# Side-chain edits in a nanobody against a DUF86 domain-containing protein

Target, a DUF86 domain-containing protein from an uncultured Selenomonas sp.: MIISERDAHILQKMTQHCDEIYETLQYFGATKEEFLGNSICHGAACMEFQLVGEGIKLLSRNILGNGPEVPWNRIQEMGDFIGTQYYNADFEKIWDRIHEDIPVLREYCANLLKENNYEIIRVSPIPRK

Starting nanobody: QVQLVESGGGLVQAGGSLRLSCAASRRDLMFYAFAWFRQAPGKEREFVAKIDWFDGTTTYGDSVKGRFTISRDKGKNTVYLQMDSLKPEDTAVYYCAAILKGRSTNRAEAYQYWGQGTQVTVSS

The site is mainly helical, spanning target residues Cys18 to Ala30 and His99 to Lys114. It combines nonpolar surface (Tyr22, Leu25, Pro103, Val104) with charged side chains (Asp19, Arg106, Glu107), and all three nanobody CDRs reach it.

Residues are numbered sequentially along each chain, not by an antibody scheme. All structures and outcomes are computed predictions, with no experimental check. Each step edits the current lead, initially the starting nanobody, and is compared with it.

## Step 1. Asp28Pro and Asp55Glu

Binder Asp28 (CDR1) forms a salt bridge with target Arg106, while Asp55 (CDR2) grazes target Ala30. Predicted affinity is lower with the pair, which is dropped. The variant cannot be placed reliably. Proline removes a charge and constrains the backbone, but its effect is not separable from that of Glu55.

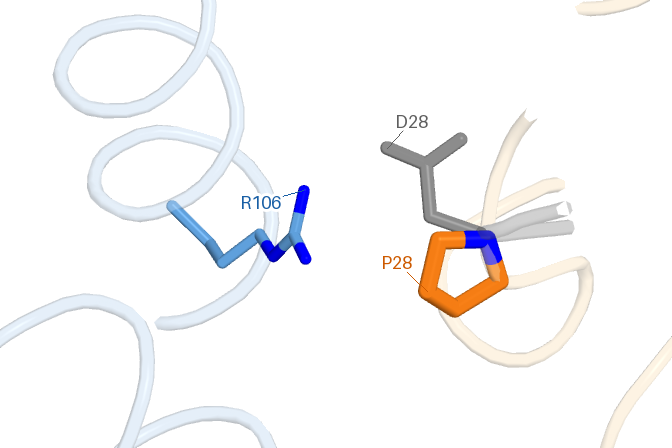
Asp28Pro beside target Arg106, with the old side chain gray, the new one orange and target residues blue. Dashes in these pictures mark polar contacts in a single prediction; a bond that most other predictions lack is treated as absent in the text.

## Step 2. Phe31Glu and Phe54Ile

Binder Phe31 (CDR1) lies against target Cys18, Asp19, Tyr22, Pro103 and Arg106; Phe54 (CDR2) covers target Tyr22, Leu25, Gln26 and Ala30. The edits are predicted to impair binding severely and are discarded. No dependable pose emerges. Losing both rings and placing an acid near Asp19 could each contribute.

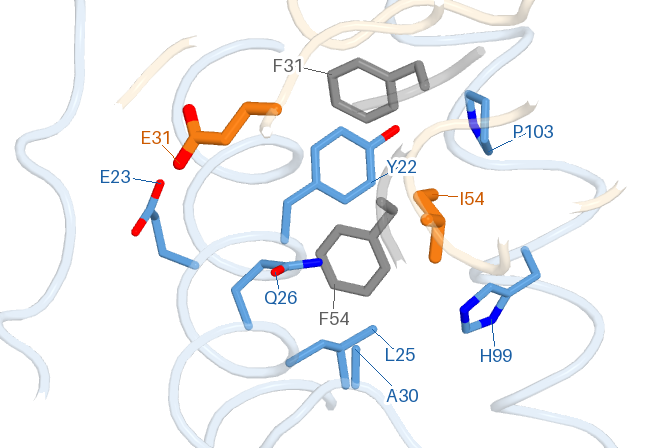
Phe31Glu and Phe54Ile with target Tyr22, Leu25, Gln26 and Pro103.

## Step 3. Met30Arg and Phe31Tyr

In CDR1, Met30 rests on target Asp19 and Tyr22, next to Phe31 in its site between the helices. Predicted affinity is higher, and this variant becomes the current lead.

Arg30 keeps the Tyr22 contact, adding a salt bridge to target Glu23 and a hydrogen bond to Gln26. Tyr31 still meets Tyr22, Pro103 and Arg106, and hydrogen-bonds to Asp19 and the backbone of Cys18 and Asp19. Together these polar bonds appear to outweigh the loss of binder Asp28's salt bridge.

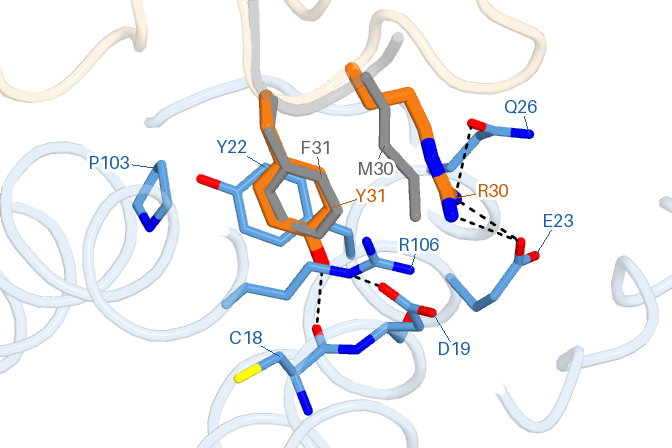
Met30Arg and Phe31Tyr with target Cys18, Asp19, Tyr22, Glu23 and Gln26.

## Step 4. Arg30Phe

Binder Arg30 engages target Tyr22, Glu23 and Gln26. With phenylalanine, predicted affinity is lower, so arginine stays. The ring retains only the Tyr22 contact. Although the Asp28 salt bridge returns, it apparently cannot replace the polar bonds to Glu23 and Gln26.

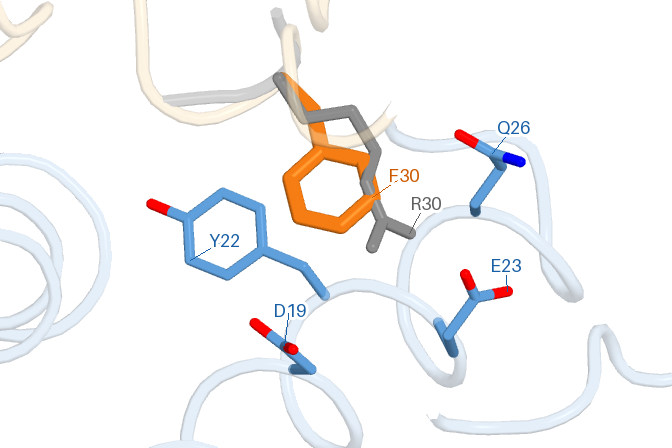
Arg30Phe with target Asp19, Tyr22, Glu23 and Gln26.

## Step 5. Tyr31Phe and Gly102Ser

Binder Tyr31 hydrogen-bonds to target Cys18 and Asp19, and Gly102 (CDR3) lightly brushes target His99 and Glu100. Predicted affinity is much lower; neither edit is kept. The pose is uncertain. The missing hydroxyl may matter, but the starting design adopts a pose with Phe31, so crowding by Ser102 is also plausible.

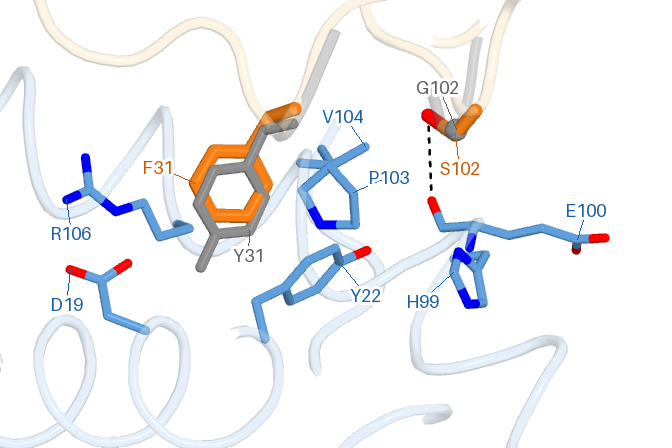
Tyr31Phe and Gly102Ser with target Asp19, Tyr22, His99 and Glu100.

## Step 6. Lys101Phe

In CDR3, Lys101 hydrogen-bonds to target His99 and lies along Pro103. The edit is predicted to impair binding greatly and is rejected. No trustworthy pose results. A rigid ring cannot supply that hydrogen bond and may fit poorly where a flexible chain sat.

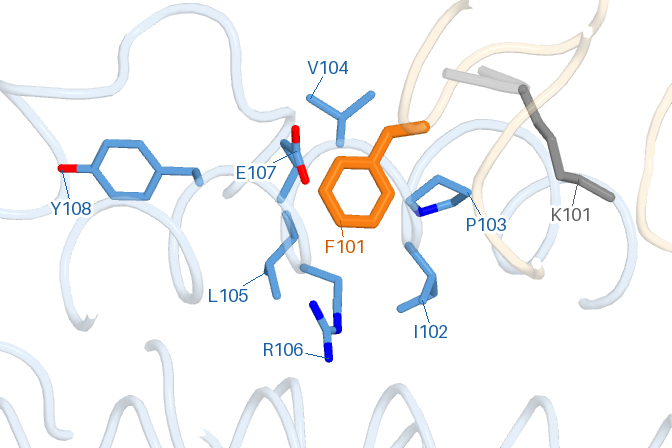
Lys101Phe, superposed on the earlier pose, with target Pro103, Val104 and Glu107.

## Step 7. Arg103Phe

Binder Arg103 (CDR3) leans on target Val104. Phenylalanine gives a much lower predicted affinity, and the current lead stands. The variant has no well-defined pose. Since a ring could in principle also cover valine, the old contact does not explain so large a loss.

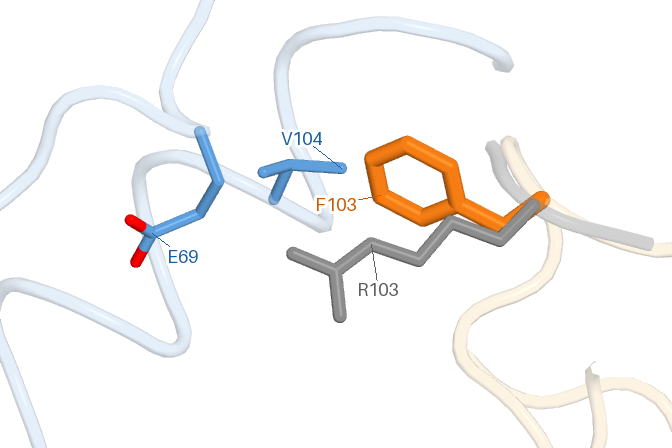
Arg103Phe, superposed on the earlier pose, with target Glu69 and Val104.

## Step 8. Arg26Gln

Binder Arg26 (CDR1) forms a salt bridge with target Glu107 but sits near the like-charged Arg106. The edit is predicted to improve binding and joins the current lead.

Gln26 makes no lasting target contact. Elsewhere, binder Tyr32 settles against Glu107, Leu100 meets Val104, and Gly102 forms a backbone-to-backbone hydrogen bond with His99. Relief of repulsion probably allows a closer fit that is worth more than the salt bridge.

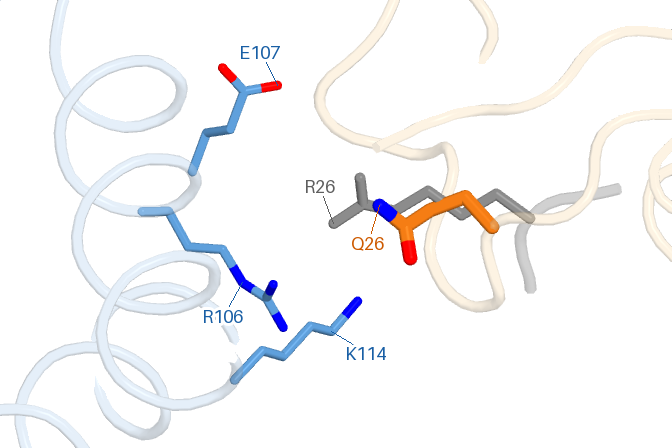
Arg26Gln with target Arg106, Glu107 and Lys114.

## Step 9. Ala33Ile

Binder Ala33 (CDR1) has no persistent target contact. Predicted affinity is essentially unchanged, and alanine is retained. Ile33 also stays clear of the target, which likely explains the indifference, although binder Lys101 gains contact with target His99.

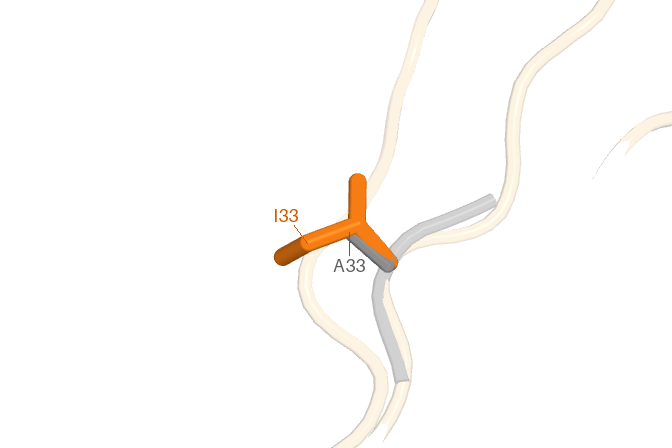
Ala33Ile, with no target residue close enough to draw.

## Step 10. Tyr31Trp and Gly102Arg

Binder Tyr31 bridges the target helices, while Gly102 bonds to the backbone of target His99. Together the edits are predicted to impair binding sharply and are set aside. The complex cannot be modelled with confidence. Both add bulk at close contacts, so either could obstruct the fit.

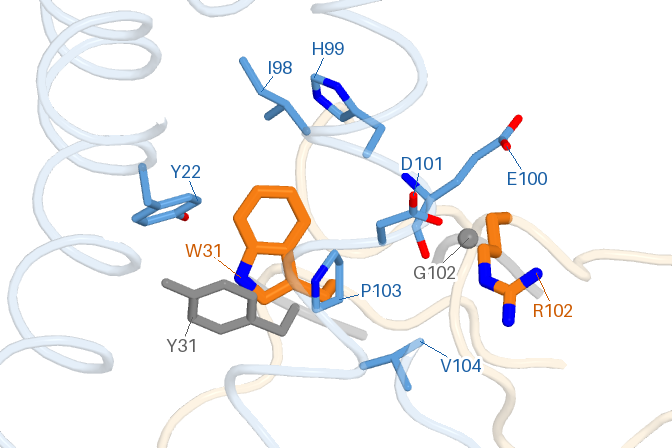
Tyr31Trp and Gly102Arg with target Tyr22, His99, Glu100 and Pro103.

## Step 11. Ala110Gly

Binder Ala110 (CDR3) does not engage the target consistently. Glycine leaves predicted affinity about the same and is not adopted. It makes no stable contact either, suggesting that the methyl group contributes little.

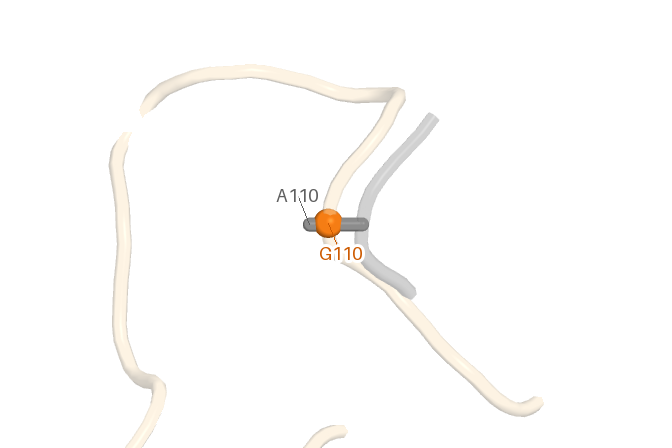
Ala110Gly, with no target residue within drawing range.

## Step 12. Tyr31Leu

Binder Tyr31 combines hydrogen bonds to target Cys18 and Asp19 with packing against Tyr22, Pro103 and Arg106. Predicted affinity is far lower with leucine, so tyrosine remains. Leu31 preserves those packing partners but loses the hydrogen bonds, and binder Tyr32 no longer rests on Glu107. Nonpolar contact alone seems a poor substitute for the hydroxyl-bearing ring.

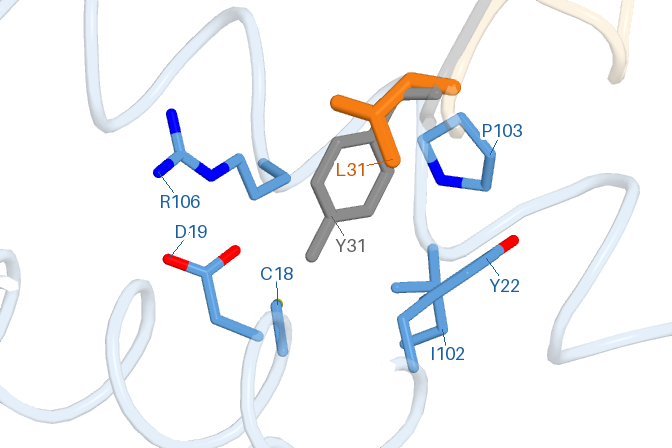
Tyr31Leu with target Cys18, Asp19, Tyr22, Pro103 and Arg106.

## Step 13. Phe54Pro and Arg103Lys

Binder Phe54 spans target Tyr22, Leu25 and Gln26, and Arg103 touches target Val104. The pair is predicted to impair binding markedly and is not carried forward. Pro54 reaches only Tyr22, and Lys103 has no consistent partner. New salt bridges from binder Asp28 to Arg106 and Arg30 to Asp19 apparently fail to offset the lost packing; either edit could be responsible.

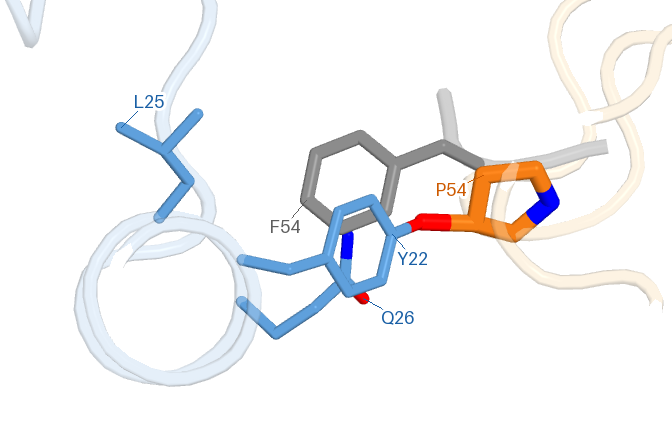
Phe54Pro with target Tyr22, Leu25 and Gln26.

## Step 14. Arg103Met

Binder Arg103 again starts against target Val104. Predicted affinity is much lower with methionine, and arginine is kept. Met103 still touches Val104, but the pose shifts and binder Tyr32 loses its packing with Glu107. Given the phenylalanine result, arginine's charged, hydrogen-bonding tip may help position the loop, though the contacts do not show how.

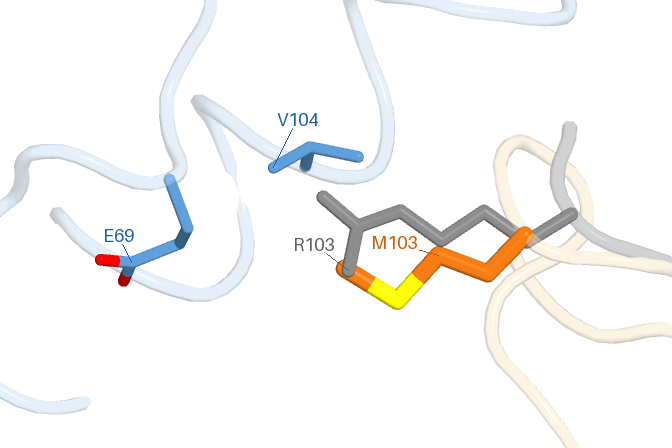
Arg103Met with target Glu69 and Val104.

## Step 15. Arg27Gly

Binder Arg27 (CDR1) presses against target Arg122, near the target's C-terminus. Glycine gives a higher predicted affinity and enters the current lead. Gly27 makes no sustained contact. Binder Gln112 gains a hydrogen bond to Glu107, while Gly102 loses its bond to His99. As at position 26, removing repulsion between arginines is the likely benefit, though added flexibility may contribute.

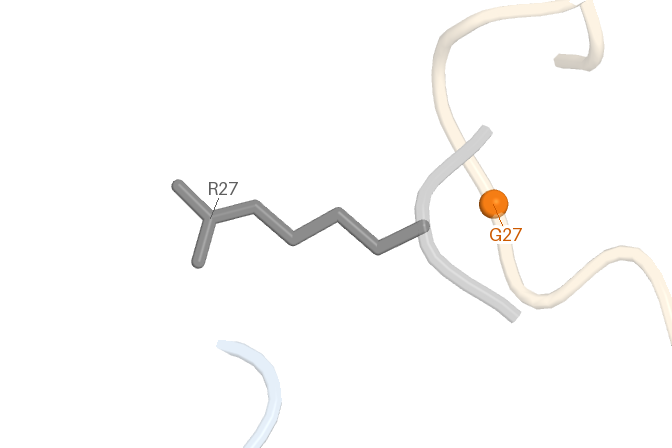
Arg27Gly, with the old binder superposed on the new pose and no target residue near enough to draw.

## Step 16. Tyr31Lys

Binder Tyr31 hydrogen-bonds to target Cys18 and Asp19 and nestles among Cys18, Tyr22, Pro103 and Arg106. Lysine is predicted to impair binding heavily and is discarded. No reliable pose is found. Although lysine could pair with Asp19, it lacks the ring and would bring positive charge near Arg106, which may account for the loss.

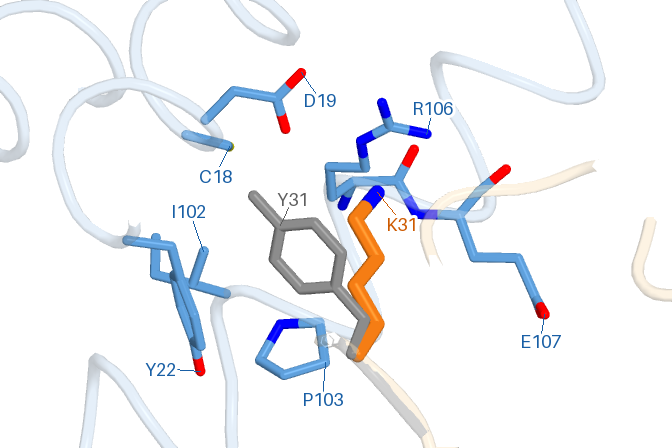
Tyr31Lys, superposed on the earlier pose, with target Asp19, Tyr22, Pro103 and Arg106.

## Step 17. Ala33Ile

Binder Ala33, still without a regular target partner, is edited in the Gly27 background. Predicted affinity is about the same, so the current lead is unchanged. Ile33 remains off the interface, and Lys101's added contacts with target Tyr22 and His99 bring no evident benefit.

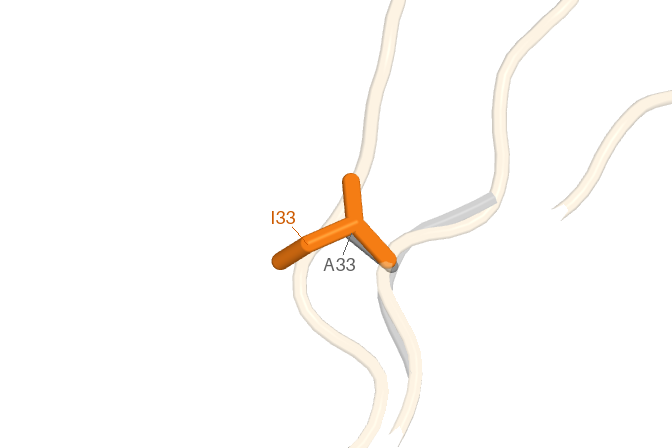
Ala33Ile, with no target residue nearby to draw.

## Final design and what the target favors

The best design is the lead from step 15, carrying Arg26Gln, Arg27Gly, Met30Arg and Phe31Tyr. Its predicted affinity is much higher than that of the starting nanobody, and its interface is modelled with confidence.

Final nanobody: QVQLVESGGGLVQAGGSLRLSCAASQGDLRYYAFAWFRQAPGKEREFVAKIDWFDGTTTYGDSVKGRFTISRDKGKNTVYLQMDSLKPEDTAVYYCAAILKGRSTNRAEAYQYWGQGTQVTVSS

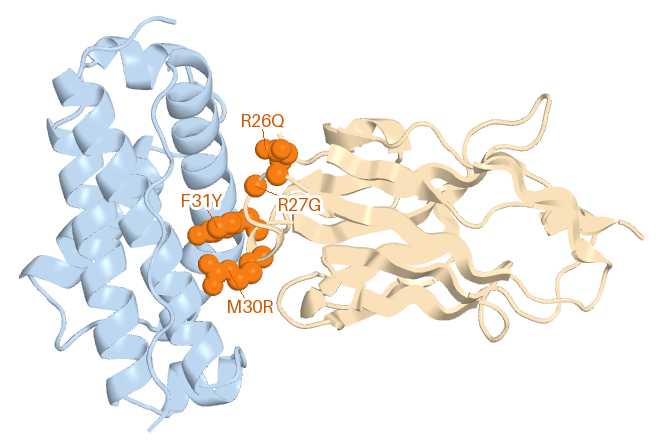
The final complex, with the target pale blue, the binder pale orange and side chains that differ from the start as orange spheres.

The predictions favor tyrosine at binder position 31, where a ring fits among target Tyr22, Pro103 and Arg106 and a hydroxyl can reach Cys18 and Asp19. At position 30 they favor arginine, whose chain lies on Tyr22 while its tip engages Glu23 and Gln26. Binder Phe54 provides broad cover around target Tyr22 and Leu25, although it is never edited alone.

In CDR3, the predictions favor keeping Lys101 as a flexible hydrogen-bond donor to target His99, and Arg103 for reasons the contacts leave unclear. Binder Leu100 covers target Pro103 and Val104, while Tyr32, Gln112 and Tyr113 hydrogen-bond to Glu107; none of these is edited.

The predictions disfavor positive charge at binder positions 26 and 27, near target Arg106 and Arg122, as well as leucine or lysine at 31 and the nonpolar replacements tried at 30, 101 and 103. Enlarging Gly102 is suspect but is tested only in paired edits, and the edits at 33 and 110 make little difference.